Client: The target is a glycoside hydrolase family 19 catalytic domain-containing protein: MSPETLASALQISLARATQWADPLSAAMALYDIDSPMRQAAFLAQCGHECGRFVWLREIWGPTPAQRLYEPFTPKSKALGNSQPGDGFRYRGGGLIQITGRYNYRVTGQKIGVDLEGSPDLIIEPSTAALAAAQFWSDRNFNAYADAGAFLTLSRAINLGNPNSAAMPEGMDDRNLLYTSCKQALGI

The starting minibinder is: MLDANSPEGRKISLGFHEELADKFEELETADKEEARKIFKKIDSLLDRMEKLFGGQDLSAGSHPSYRNVPSLKELVKYLKEFILDS

In silico complex, binder last:
């Protein structure tokens, strides 16, 4: 995928698309995101989740919700955060906002990068693209993309549950990006 | 007012978010006096966004950190409290 195609798909500058085109292409190829339908859905969700590559790391206040990332709350336990400072250290990162010590460790193991030891690597474009594609692959989202089940994908990514009855946040933006990505990819 | 979901509105909104991201990055290394100046620029930027888009919430779908707060102004309030009041 050329930088020009990515810029058109996500409605971003050519300069920003040049930073991300090769990392995304390599990650999509590695994880069988290899049809226009799969790529359109993947790119739309990634573009939405990180604000078109503007926001690669959760902005830390901390807010009241972010304070719950610190031990010992039900949230911190679900995230595998066990040490003081883990909430900040393992805050949301990358294209799909991987959050928590456990998820950084497991994702890092699956893509061959020590994200638990060096969590700031999650914002590096090659690592960020691999992490997003691995997340997609691990959940078999290609099947939903092939079926055109974009609302189901949005529920899985935003709500953590593809079978949720709730509407995902940002669904208008996800749909606009999906349409734009399909158009740029010739479908 | 500009429609936040139009092609033009989305391009302009993206530019505002890029400028905000630069200001948040500057805050990471700022002392309190410099942080006060940066927050004045952030407040001015937020006022300009409101003038162009009205009360439209530009946070949904554009920045994942907004999911845990009602608005961008609320996020900035917590940042000010943490950086300036501590």
């Amino acid at each position: 995928m050329s930088p020009e195609t990515l810029a058109s798909a996500l409605q971003i500058s050519l300069a920003r698309a040049t930073q991300w085109a090769d990392p995304l292409s390599a990650a999509m190829a590695l994880y069988d995101i290899d049809s226009p339908m799969r790529q359109a859905a993947f790119l739309a969700q990634c573009g939405h989740e990180c604000g078109r590559f503007v926001w690669l790391r959760e902005i830390w206040g901390p807010t009241p919700a972010q304070r719950l990332y610190e031990p010992f709350t039900p949230k911190s336990k679900a995230l595998g955060n066990s040490q003081p400072g883990d909430g900040f250290r393992y805050r949301g990162g990358g294209l799909i906002q991987i959050t928590g010590r456990y998820n950084y460790r497991v994702t890092g193991q699956k893509i061959g990068v020590d994200l638990e030891g060096s969590p700031d690597l999650i914002i590096e474009p090659s690592t960020a693209a691999l992490a997003a594609a691995q997340f997609w692959s691990d959940r078999n989202f290609n099947a939903y993309a092939d079926a055109g089940a974009f609302l189901t994908l949005s529920r899985a990514i935003n709500l953590g549950n593809p079978n949720s009855a709730a509407m995902p946040e940002g669904m208008d933006d996800r749909n606009l990006l999906y349409t734009s990505c399909k158009q740029a990819l010739g479908i | 007012m500009l429609d936040a979901n139009s092609p033009e509105g989305r391009k302009i909104s993206l530019g505002f978010h890029e400028e905000l991201a630069d200001k948040f990055e500057e805050l990471e290394t700022a002392d309190k006096e410099e942080a006060r100046k940066i927050f004045k620029k952030i407040d001015s930027l937020l006022d300009r966004m409101e003038k162009l888009f009205g009360g439209q919430d530009l946070s949904a779908g554009s920045h994942p950190s907004y999911r845990n707060v009602p608005s961008l102004k609320e996020l900035v309030k917590y940042l000010k409290e943490f950086i300036l009041d501590s």

All structures and binding outcomes here are predictions, not measurements.

Do the binder mutations R67N and Y78R improve affinity?

Consultant: No, predicted affinity drops. In the binder's third helix, Tyr78 rests against target Thr63 and Pro64, whereas arginine finds no lasting contact. That loss probably outweighs any relief from removing the binder's loop charge, Arg67, near target Arg174. The starting design remains our template.

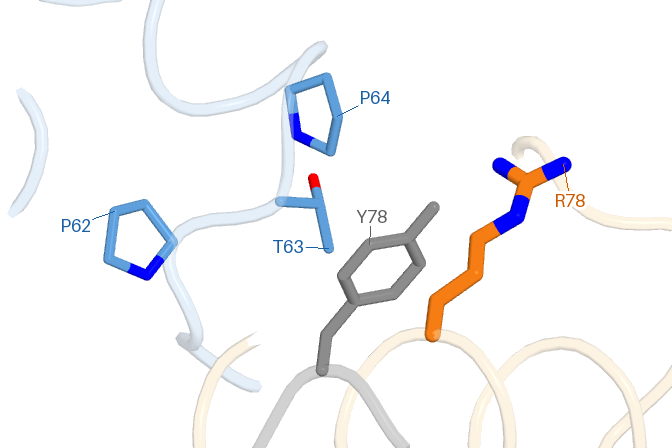
Y78R near target Pro62, Thr63 and Pro64, with the old side chain gray, the new one orange and target residues blue. Here and below, any dashes link polar atoms that lie close in one sampled model; only those that persist from model to model count as bonds in the text.

Client: Imagine the template with G61H and P64H. How would affinity compare?

Consultant: Predicted affinity is far lower, so neither is kept. In the binder's loop, Gly61 grazes target His48, and Pro64 sits against target Glu49, Trp55 and Gln97. The variant cannot be placed reliably, so its contacts offer no explanation.

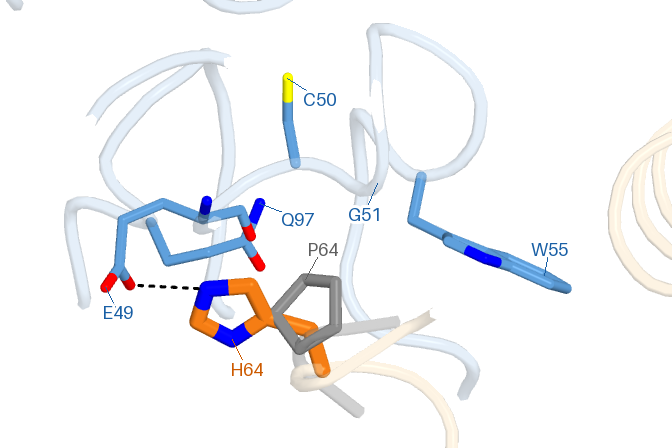
P64H near target Glu49, Trp55 and Gln97.

Client: Describe how the L79Q variant binds compared with the template.

Consultant: It is predicted to bind more tightly and becomes the template. The binder's Leu79, in the third helix, only brushes the target's Ile59–Gly61 loop. Glutamine hydrogen-bonds to the backbone of target Trp60 and lies against Gly61. Its amide likely satisfies an exposed backbone group, which leucine cannot do.

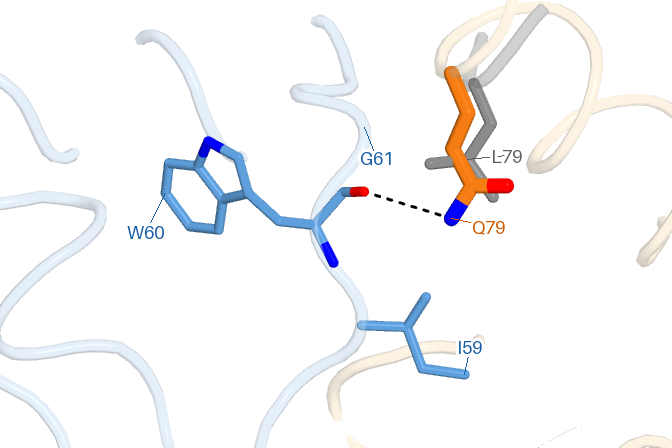
L79Q beside target Ile59, Trp60 and Gly61.

Client: Does E18L improve affinity?

Consultant: No, computed affinity drops. The binder's Glu18, in the first helix, forms a salt bridge with target Arg16. Leucine preserves the contact with target Val54 but loses that charge pair, the likely cost. Glu18 stays.

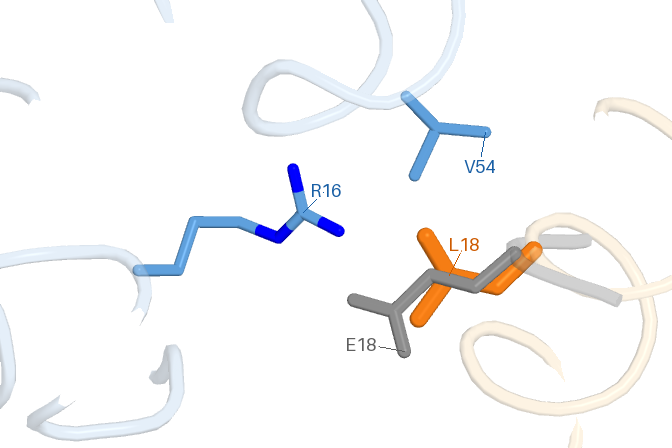
E18L beside target Arg16 and Val54.

Client: Suppose a variant differs only by L14R and S65W. How does it compare?

Consultant: Expected affinity is roughly unchanged, and the template stands. The binder's Arg14 still leans on target Arg52, but brings like charges together. In the binder's loop, Trp65 gives up serine's hydrogen bond to the target's Ile59 backbone and adds packing against Trp55. Gains and losses may cancel.

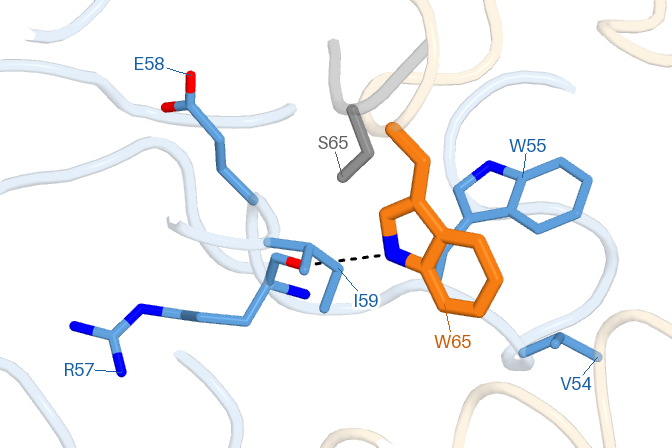
S65W near target Trp55, Glu58 and Ile59.

Client: How does a variant with S59G and R67D bind?

Consultant: More tightly, by prediction, so both loop mutations join the template. The binder's Gly59 lightly touches target Gly51, Arg52 and Asp173, where serine had no stable contact. Its Asp67 loses arginine's faint contacts, while its His63 gains a hydrogen bond to target Gln97. The loop may settle differently, but neither mutation can be credited alone.

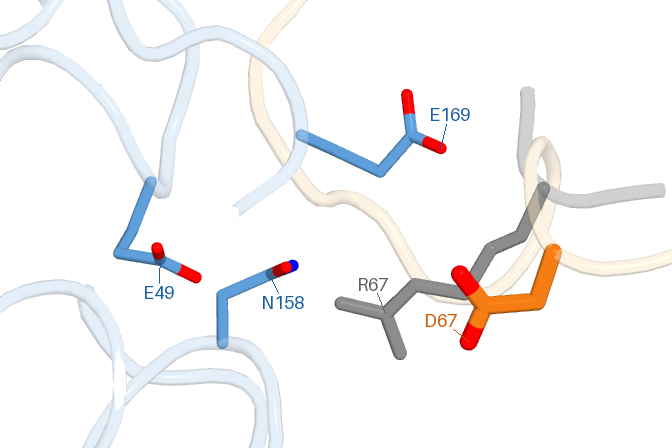
R67D with target Glu49, Asn158 and Glu169.

Client: Do L20E and F82H improve affinity?

Consultant: No, modelled affinity falls, and both are dropped. The binder's Leu20, in the first helix, lies against target Trp55, which glutamate hardly reaches. Binder His82 meets target Pro62 as phenylalanine did. Losing nonpolar cover on the tryptophan is a plausible cause, though the more polar histidine may contribute.

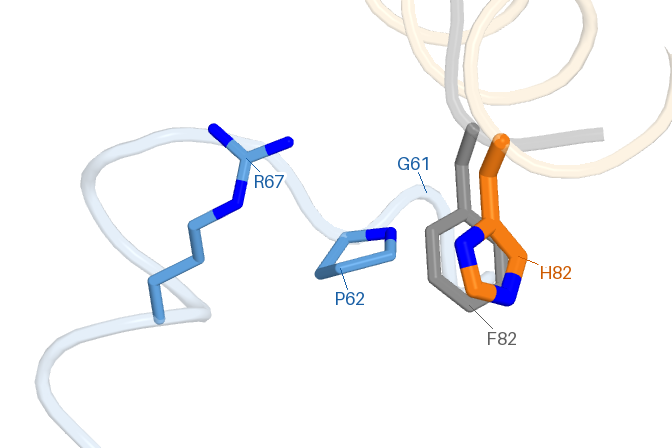
F82H near target Gly61, Pro62 and Arg67.

Client: Picture the template with L72S and L75K. Where does its affinity stand?

Consultant: Far lower in the prediction, so the template holds. The binder's Leu75 nestles against target Ile59, which lysine only skims. Binder position 72 has no persistent target contact either way, but making both leucines polar may also unsettle the third helix's packing.

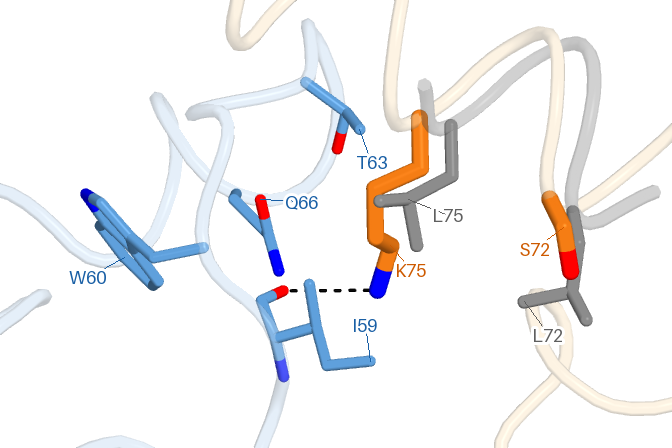
L75K and L72S with target Ile59, Trp60, Thr63 and Gln66.

Client: Describe binding with G59S and Q79L.

Consultant: It is predicted to be far weaker, so neither reversion is kept. The binder's Leu79 cannot hydrogen-bond to the target's Trp60 backbone, and its Ser59 loses glycine's light contacts. This fits the earlier benefit of glutamine alone, although both mutations may matter.

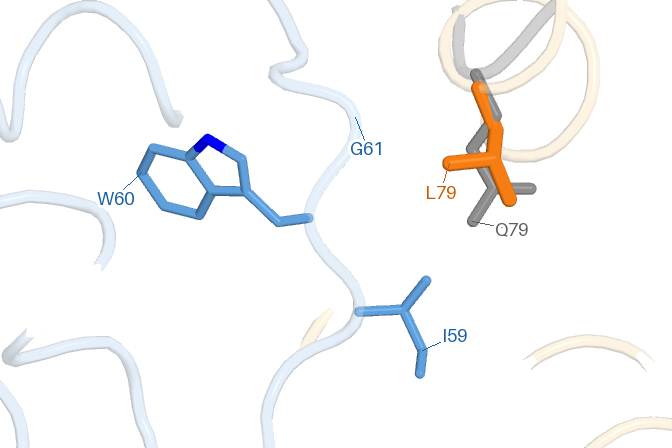
Q79L beside target Ile59, Trp60 and Gly61.

Client: Do P64H and L72W raise affinity?

Consultant: No, predicted affinity is about steady, and the template stays. The binder's Pro64 now has no lasting target contact, and histidine adds little. Binder Trp72 reaches target Trp55 and Ile59, perhaps offsetting the lost bond between binder His63 and target Gln97. P64H thus seems tolerable in this setting, unlike its earlier pairing with G61H.

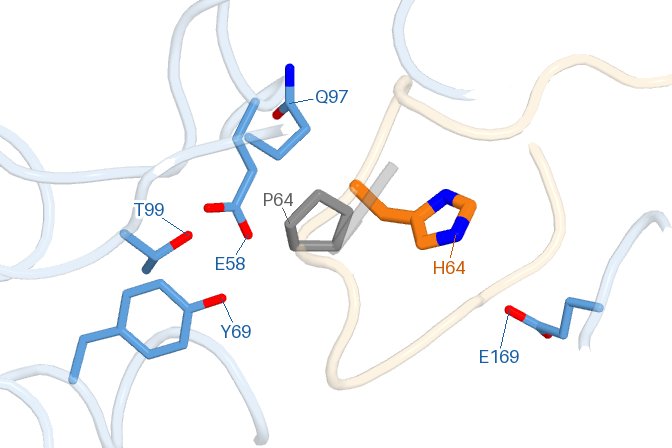
P64H near target Glu58 and Gln97.

Client: Imagine only Y78G is changed. How does affinity compare?

Consultant: Computed affinity is lower, so the binder keeps Tyr78. Glycine removes the ring that covers target Thr63 and Pro64, and merely grazes Pro62. Its flexibility may also weaken the helix.

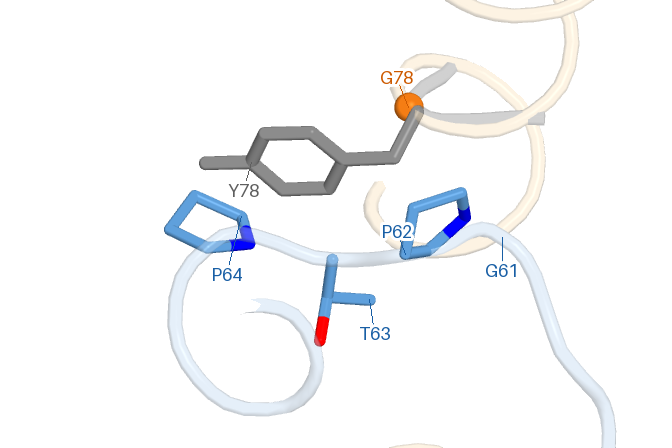
Y78G beside target Pro62, Thr63 and Pro64.

Client: How does the P64S variant bind?

Consultant: About as well as the template, by prediction, and it is not adopted. Neither proline nor serine at this binder loop position holds on to the target, which probably explains the tolerance.

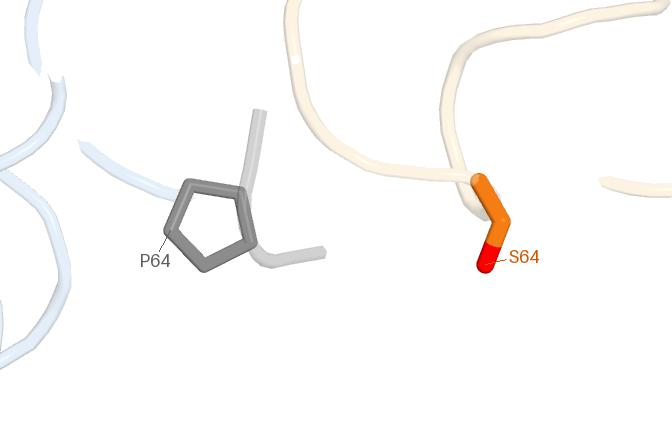
P64S, with the old binder laid onto the new pose and no target residue near enough to draw.

Client: Do H17M and D67K improve affinity?

Consultant: Yes, predicted affinity improves, and both enter the template. The binder's Lys67 forms a salt bridge with target Glu169, where aspartate had no partner. Its Met17 lies on target Trp55 as histidine did, with a less polar surface. Binder Ser62 also gains a backbone hydrogen bond with target Glu49, while binder His63 switches from target Gln97 to Glu58. Either mutation could drive the gain.

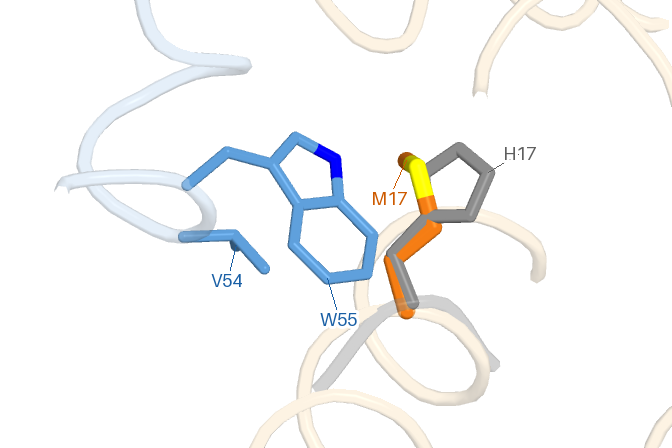
H17M beside target Val54 and Trp55.

Client: Consider R10T with A21M. How would affinity compare?

Consultant: It is expected to be lower, so neither is retained. The binder's Arg10, in the first helix, pairs with target Asp173, hydrogen-bonds to Gln11 and rests on Leu176. Short threonine loses all of these. Binder Met21 adds contact with target Ile59, apparently too little to compensate.

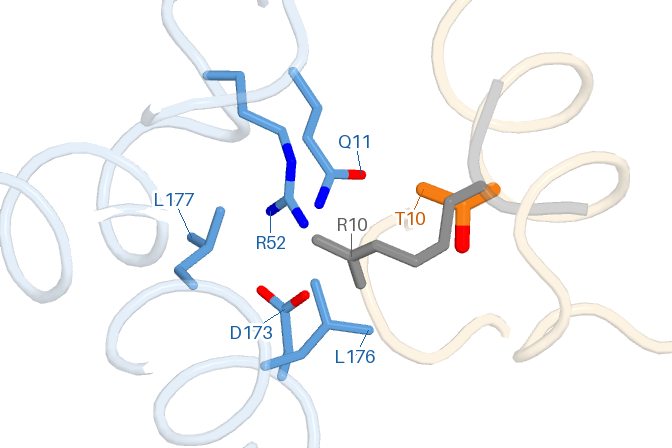
R10T near target Gln11, Arg52, Asp173 and Leu176.

Client: Describe binding with L14E and F24Y.

Consultant: Modelled binding is far weaker, and the template is unchanged. The binder's Glu14 trades leucine's packing against target Arg52 for a salt bridge with Arg16. Binder Tyr24 keeps phenylalanine's contacts with target Trp55 and Ile59, while binder Tyr66 loses its hydrogen bond to that isoleucine's backbone. Burying new polar groups may be costly, but the contacts do not fully explain so large a drop.

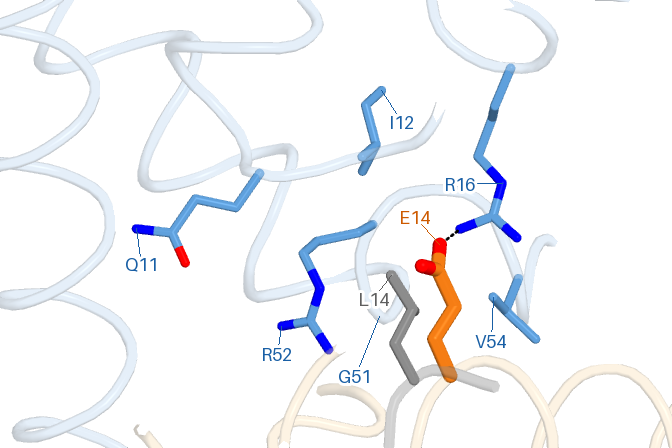
L14E near target Arg16, Arg52 and Val54.

Client: Which design is best overall?

Consultant: The template carrying H17M, S59G, R67K and L79Q relative to the start, which it is predicted to far surpass in binding: MLDANSPEGRKISLGFMEELADKFEELETADKEEARKIFKKIDSLLDRMEKLFGGQDLGAGSHPSYKNVPSLKELVKYQKEFILDS

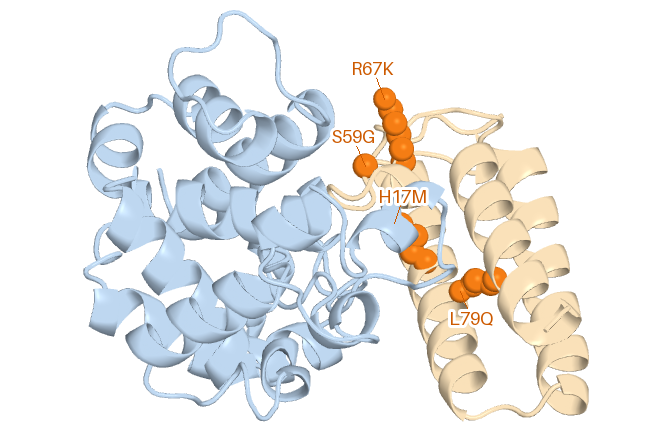
The final complex, with the target pale blue, the binder pale orange and side chains that differ from the start as orange spheres.

Client: What does this target want from a binder?

Consultant: The predictions favor nonpolar cover over target Trp55 and Ile59, supplied by binder Met17, Ala21, Phe24, Tyr66 and Leu75. Along target Pro62 to Pro64, they favor the rings of binder Tyr78 and Phe82. The target's backbone suits hydrogen-bonding partners: binder Gln79 at target Trp60, the clearest single gain, and binder Ser62 at target Glu49. Around these, binder Arg10, Glu18 and Lys67 pair with target Asp173, Arg16 and Glu169, respectively.

Binder position 64 tolerates change in the later templates. The predictions argue against removing the binder's Tyr78 ring or Glu18 charge. Paired mutations also caution against shortening its Arg10, putting charges at positions 20 and 75, or assuming that a new salt bridge will repay lost packing.